Researcher: The target is a bacterial globin with this sequence: MTEHPLSPTDVFERIGHEGFERLVHAFYQRVATDDILRPMYPSGDLAPAERRLRLFLEQYFGGPTTYSQQRGHPRLRARHLRFPIDQAARDRWVSLMLAALEEAELPDDVAAIMRQYFEQAATFLINRSPFMGGMFSTQPPQTQDET

The starting design is a 94-residue minibinder: QRREYTPEELERIIDFFVENMFPQLALMFFQFMPDDEDDEEAEEAMRIIFEIMDLMREPGAYEKIKEKLEELFDLFDGVSLDEFLDYLWDEMNQ

This is the structural model for those sequences.
Amino acid sequence: MTEHPLSPTDVFERIGHEGFERLVHAFYQRVATDDILRPMYPSGDLAPAERRLRLFLEQYFGGPTTYSQQRGHPRLRARHLRFPIDQAARDRWVSLMLAALEEAELPDDVAAIMRQYFEQAATFLINRSPFMGGMFSTQPPQTQDET
Amino acid sequence: QRREYTPEELERIIDFFVENMFPQLALMFFQFMPDDEDDEEAEEAMRIIFEIMDLMREPGAYEKIKEKLEELFDLFDGVSLDEFLDYLWDEMNQ
Repeated sequence: MTEHPLSPTDVFERIGHEGFERLVHAFYQRVATDDILRPMYPSGDLAPAERRLRLFLEQYFGGPTTYSQQRGHPRLRARHLRFPIDQAARDRWVSLMLAALEEAELPDDVAAIMRQYFEQAATFLINRSPFMGGMFSTQPPQTQDET
Repeated sequence: QRREYTPEELERIIDFFVENMFPQLALMFFQFMPDDEDDEEAEEAMRIIFEIMDLMREPGAYEKIKEKLEELFDLFDGVSLDEFLDYLWDEMNQ
């Protein structure tokens, strides 16, 4: 009678690097021609973004900590980071990610866990827009300095 | 309206955040941060997020997670960790 519910940290063992590679590749193939999401990647090559997302998902789902092993010496900079949260981008993101999840043909229990995570992430940002504007404010005067 | 939290309250706030919000926020961060290799602050933000992900695997690491959140918030204008903690506390007590 032992139940062993699949935990997010069990997923990497189940589908391995190759499962994450299929999922993330399918997602970025869709991003490549998307009129909303593609412009958010100004580089001409999506491979770096694809690698970063894959490494993040692998680590979240119980895989290796490859990215956090890198060491850097960041220099203090002017605070100017932006979190460009846009409802249309969030809606498009979840739509393309769920389509990629279907294409990846992962085991049903894995797919259910991933679907829940992706849907919660998209819903979280939509339902918390007033807080996100306060937490990750993008001050317009900082964005006007381009000449 | 600044509030001070007991160590027990702070631990509960951080645990609530880690369990209910941070993984979703982190995913969206990676999707919507500019893919600009010249933005060292965006790279630092991503590194801090990965460090928090590692700390989430450790039981009782809320103090270290709070320190990393302070470092993360220092990269953004207009939001303080104190305001964030107050927001989380209000969410927990609805």

Where do they meet?

Modeller: The structures and binding effects here all come from model predictions, and experiments might show something different. The binder's first helix sets L27, M28 and F32 into a hydrophobic site that includes target F56, W93, Y117 and A121. Its second helix runs past target Q59 and Y67, while later segments meet target L81, F131 and M135.

Researcher: What does Q24I+D39Y do to the binder?

Modeller: Predicted binding is about the same, so the starting design stays. In the first helix, isoleucine keeps glutamine's contacts with target Q120, A121 and F124 but cannot make its hydrogen bond to Q120. The new loop tyrosine only grazes target R52, much as the aspartate grazes target L81.

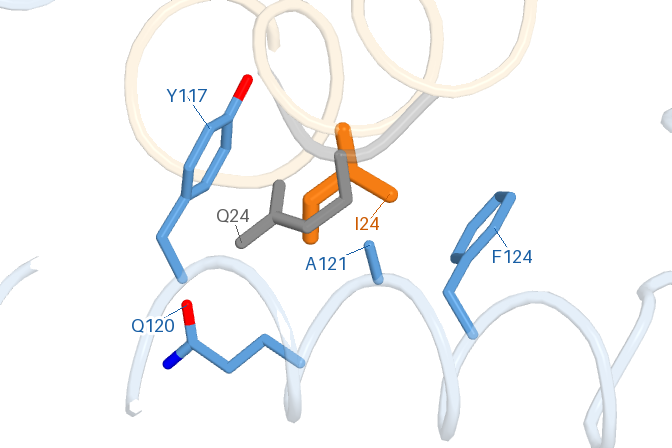
Q24I, with the old side chain gray, the new one orange, and target Y117, Q120, A121 and F124 blue. In every panel, a dashed line is a polar contact in that particular model; a bond that most other predictions lack is treated as absent in the text.

Researcher: How about E41D+Y87W?

Modeller: This variant scores level with the start and is set aside. In the second helix, the shorter D41 gives up target A78 and H80 but forms a salt bridge with target R75. In the fourth helix, W87 extends from target F131 onto S129 and P130, yet the pair brings no net gain.

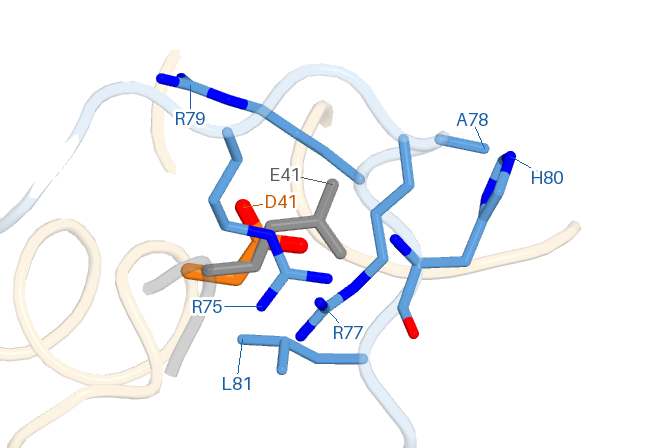
E41D beside target R75, R79, H80 and L81.

Researcher: And E44Q+L75I?

Modeller: The modelled interaction hardly changes, and neither swap is kept. Position 44 in the second helix goes from having no steady partner to brushing target L76. In the third helix, I75 rests against target L81 as leucine does and adds a backbone hydrogen bond, while binder E41 loses touch with that residue.

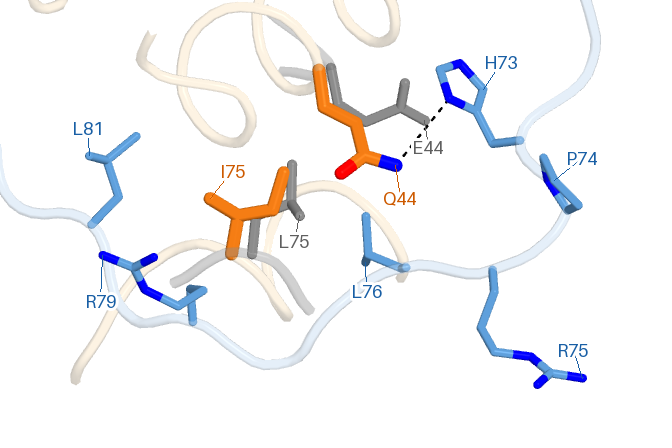
L75I and E44Q near target H73, L76, R79 and L81.

Researcher: What happens with E40P?

Modeller: Predicted binding is stronger, making this the best design so far. The glutamate scarcely reaches target R75, whereas proline nestles against target H73 and L76. Binder E41 and D74 also gain hydrogen bonds to the target backbone at R77 and R79. Proline suits the beginning of a helix, so it may steady the second helix while offering this target loop a nonpolar surface.

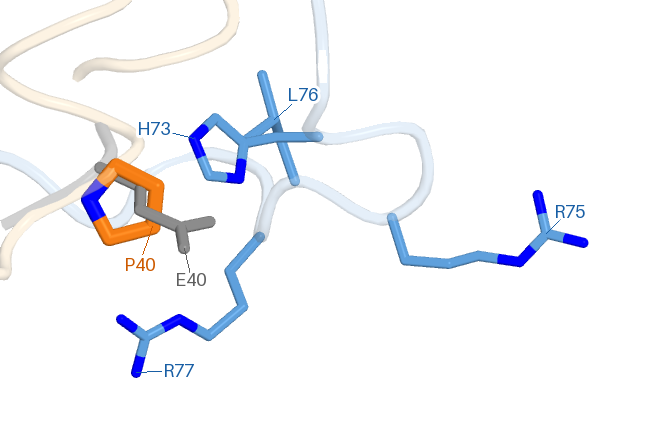
E40P with target H73, R75, L76 and R77.

Researcher: What about L27Y+F76W?

Modeller: That pair is predicted to weaken binding greatly and is dropped. L27, in the first helix, fits among target F56, W93, Y117, F118 and A121; tyrosine meets only target L53 and W93. Its larger, hydroxyl-tipped ring may fit this hydrophobic pocket poorly. However, loop residue 76 also loses target L81, F83 and a backbone hydrogen bond to R79, so either swap could be responsible.

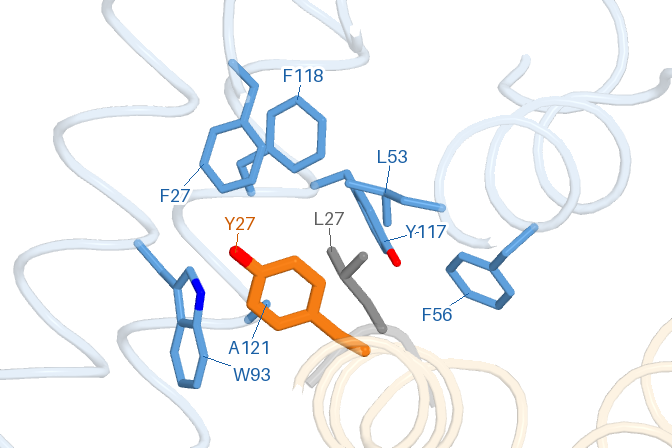
L27Y among target L53, F56, W93, Y117 and F118.

Researcher: How does D35E+E43D fare?

Modeller: It scores below the E40P design, which stays. Loop residue 35 keeps its salt bridge with target R52, while shortening residue 43 in the second helix removes a faint contact with target Y67. Binder P40 and E41 also lose target H73 and L76, respectively. Those indirect losses may matter, but the contacts give no clear cause.

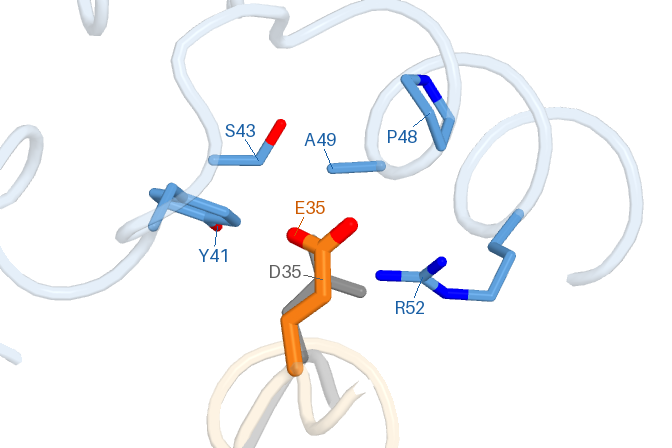
D35E near target S43, A49 and R52.

Researcher: What comes of P23W+F50W?

Modeller: The modelled interaction gets weaker, so both are discarded. In the first helix, W23 reaches beyond proline's partners to target F56, L57, F61 and F118. In the second, W50 adds target S68 but loses a backbone hydrogen bond to target Q59. The binder shifts, and its L27 loses target Y117 and F118, suggesting that the added bulk displaces existing packing.

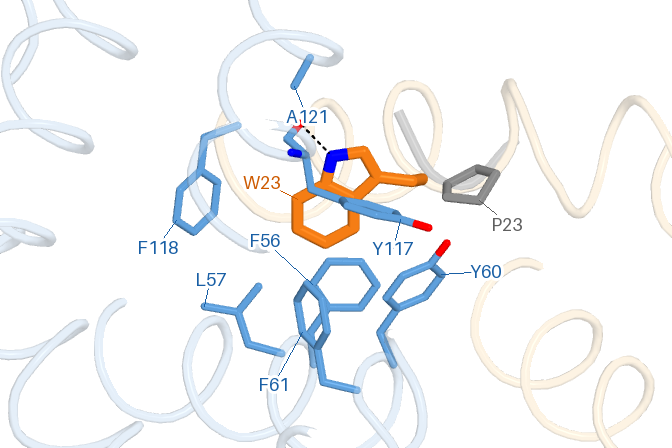
P23W with target F56, Y60, Y117 and F118.

Researcher: And Q24L+R47M?

Modeller: This pair is computed to be unfavorable and is not kept. Leucine adds contact with target Y117 but loses the hydrogen bond to target Q120. Residue 47, in the second helix, moves from target R71 to H73, which binder P40 no longer touches. The Q24I variant loses the same hydrogen bond without a net penalty, so disturbance around P40 may be the likelier explanation.

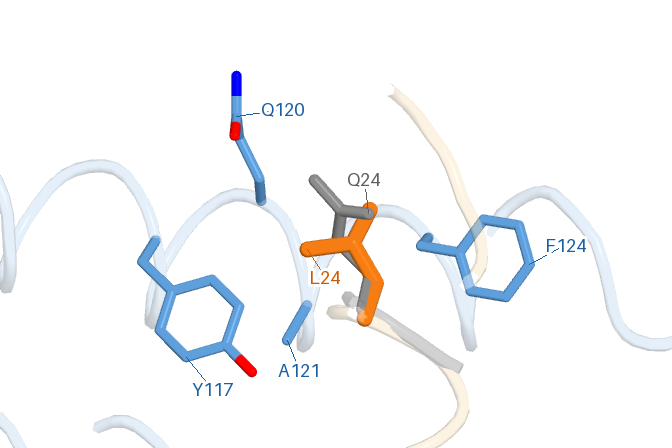
Q24L beside target Y117, Q120, A121 and F124.

Researcher: What does F29G+D74E do?

Modeller: Predicted binding is essentially unchanged, and the E40P design remains. Glycine removes most of residue 29's contact with target F83, and E74, in the third helix, loses a backbone hydrogen bond to target R79. New hydrogen bonds from Q31, also in the binder's first helix, to target Y28 and Y41 may compensate.

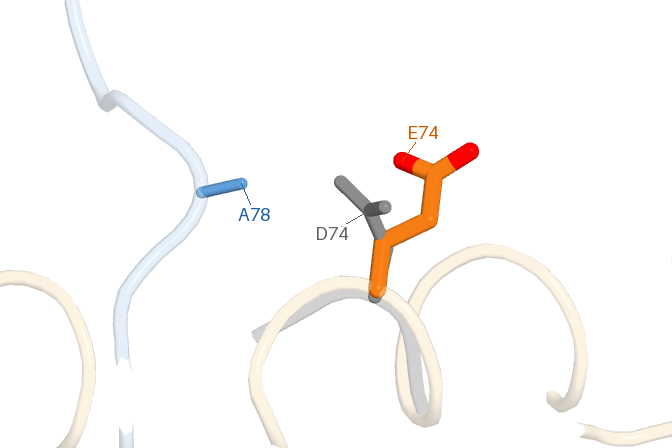
D74E next to target A78.

Researcher: How about L25M+Q31I?

Modeller: These first-helix swaps are predicted to strengthen binding, and both are carried forward. The flexible methionine keeps target F124 and extends to M132 and F136. Isoleucine stays against target L53 and W93, losing glutamine's hydrogen bond to W93 while its backbone gains one to target Y41. Both plausibly suit their hydrophobic surroundings, though their contributions cannot be separated.

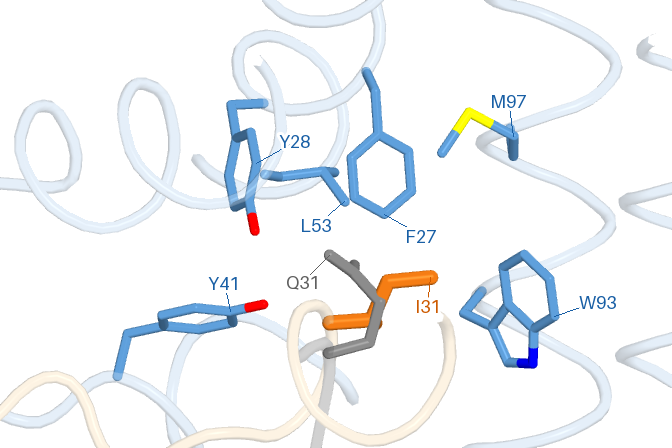
Q31I among target Y28, Y41, L53 and W93.

Researcher: What happens with D54E+R57V?

Modeller: The variant scores about even with the best design so far and is left behind. In the second helix, E54 still touches target T65 but loses hydrogen bonds to target Q59 and S68. Valine gives up arginine's bonds to the target backbone at Q59 and G63. These polar links seem dispensable, perhaps because water can replace them.

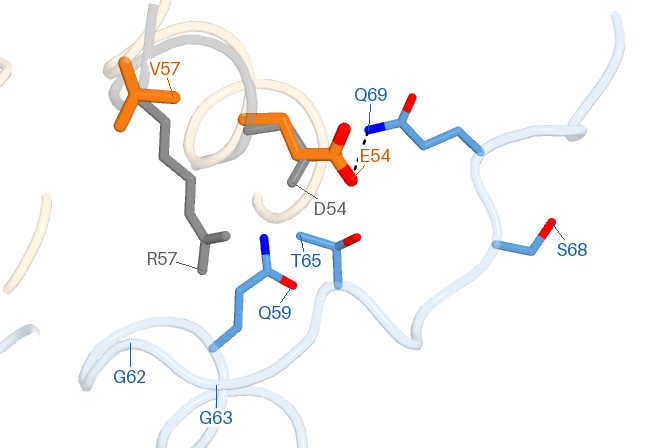
D54E and R57V near target Q59, G63, T65 and S68.

Researcher: And M21L+E41I?

Modeller: The computed effect is neutral, so neither is adopted. In the first helix, leucine takes over methionine's contact with target F124. In the second, isoleucine keeps target L81 and adds A78, while binder L75 loses target L81. This looks like an even exchange of nonpolar contact.

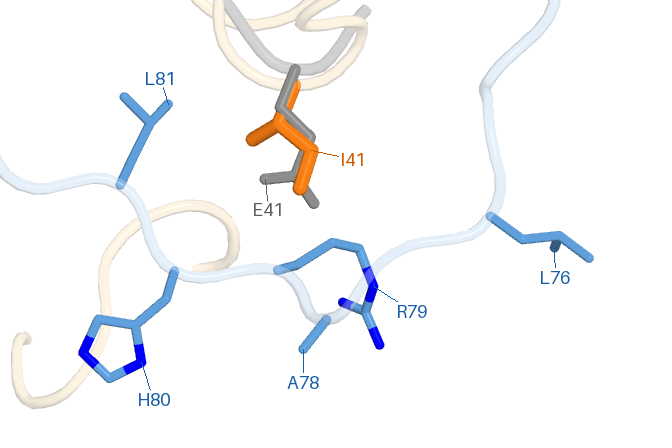
E41I with target A78, R79, H80 and L81.

Researcher: What about D77Q?

Modeller: Predicted binding holds steady, and the aspartate stays. This loop residue only skims target R79, L81 and G134, whereas uncharged glutamine lies against target H80. Binder L75 again loses target L81, possibly offsetting the gain.

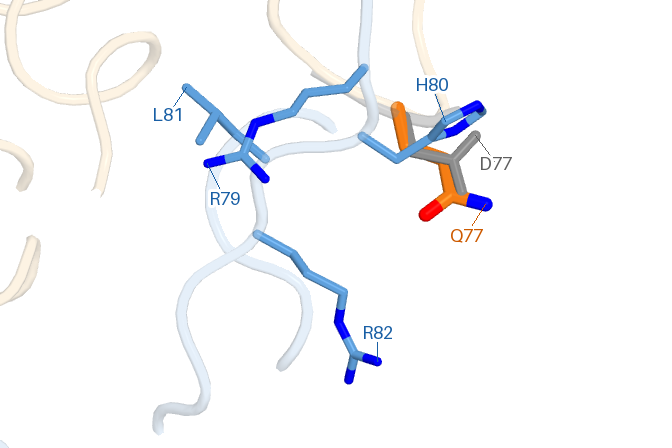
D77Q beside target R79, H80, L81 and R82.

Researcher: How does F32L+E43K fare?

Modeller: The modelled interaction is about as strong as before, and the pair is not retained. In the first helix, leucine keeps target M40, A89 and W93 and trades I85 for P84, so an aromatic ring appears optional. K43 loses glutamate's hydrogen bond to target Y67 and has no steady partner, which may explain why reversing the charge is tolerated.

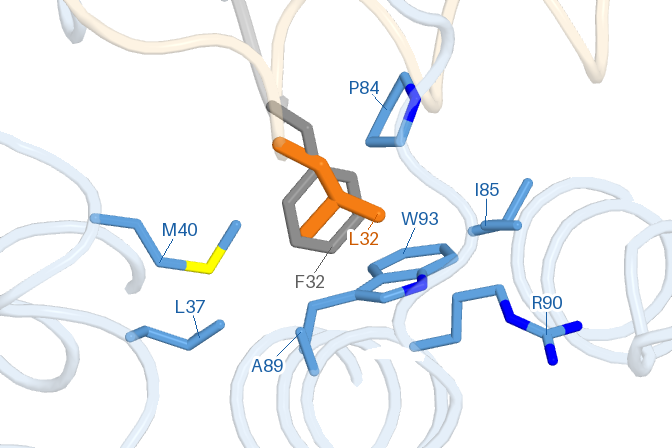
F32L among target M40, P84, I85, A89 and W93.

Researcher: What comes of M25F+V79I?

Modeller: It makes little difference to predicted binding, so M25 and V79 stay. In the first helix, phenylalanine keeps target M132 but exchanges F124 and F136 for F83 and M135. Loop residue I79 retains target F131 while losing G134 and M135. This hydrophobic patch seems to accept different arrangements.

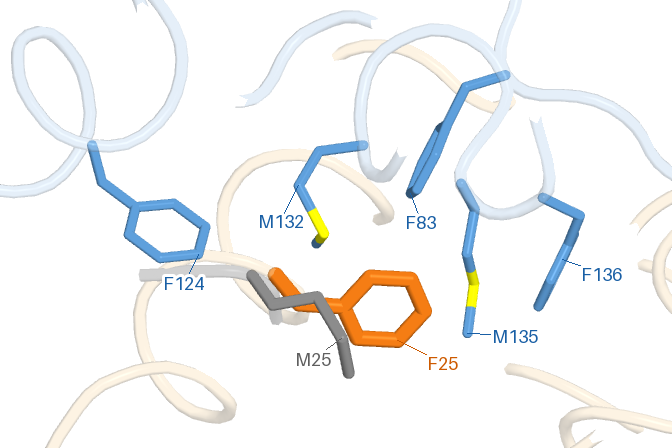
M25F with target F83, F124, M132, M135 and F136.

Researcher: And Q24Y+M53L?

Modeller: This variant scores above the best design so far and replaces it. Tyrosine keeps target Q120, A121 and F124, adds Y117, and restores a hydrogen bond to Q120 that glutamine lacks at this stage. In the second helix, L53 holds target F56 and Q59 but loses Y60. Tyrosine offers both a broad ring and a polar group, unlike isoleucine or leucine, which may explain the gain, although M53L could contribute.

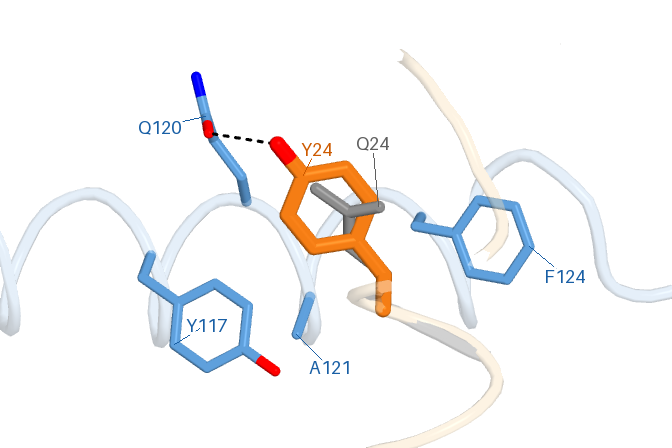
Q24Y beside target Y117, Q120, A121 and F124.

Researcher: Which design is best overall?

Modeller: The one carrying Q24Y+L25M+Q31I+E40P+M53L, whose predicted binding is far stronger than the starting design's. Its sequence is: QRREYTPEELERIIDFFVENMFPYMALMFFIFMPDDEDDPEAEEAMRIIFEILDLMREPGAYEKIKEKLEELFDLFDGVSLDEFLDYLWDEMNQ

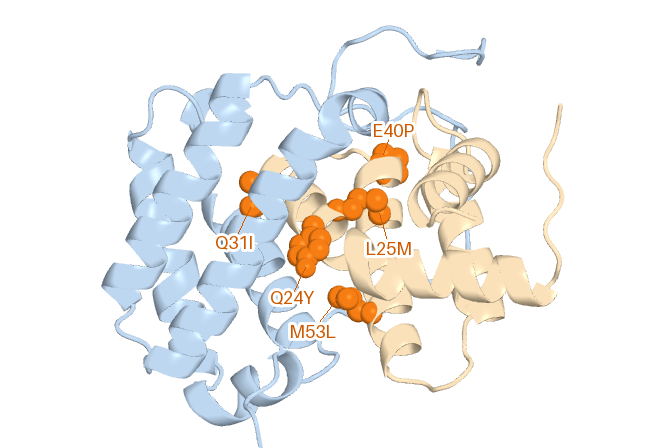
The whole final complex, with the target pale blue, the binder pale orange, and side chains that differ from the start as orange spheres.

Researcher: What does this target want from a binder?

Modeller: The predictions favor a closely fitting, largely hydrophobic first helix. Binder L27, M28, I31 and F32 gather around target W93, with leucine also tolerated at 32. Binder Y24 supplies a ring and a hydrogen bond near target Y117 and Q120, and M25 a flexible nonpolar chain near target M132, though the evidence for these comes from paired swaps.

In the second helix, they favor proline at 40 against target L76, the only gain traced to a single swap, with hydrophobic F50 and L53 covering target F56 and Q59. Polar contacts from binder positions 54 and 57 appear less important.

They disfavor the bulkier pairs L27Y+F76W and P23W+F50W, both of which cost binder position 27 its packing against target Y117 and F118. They also disfavor D35E+E43D and Q24L+R47M, for less clear reasons, so even swaps that conserve charge call for caution.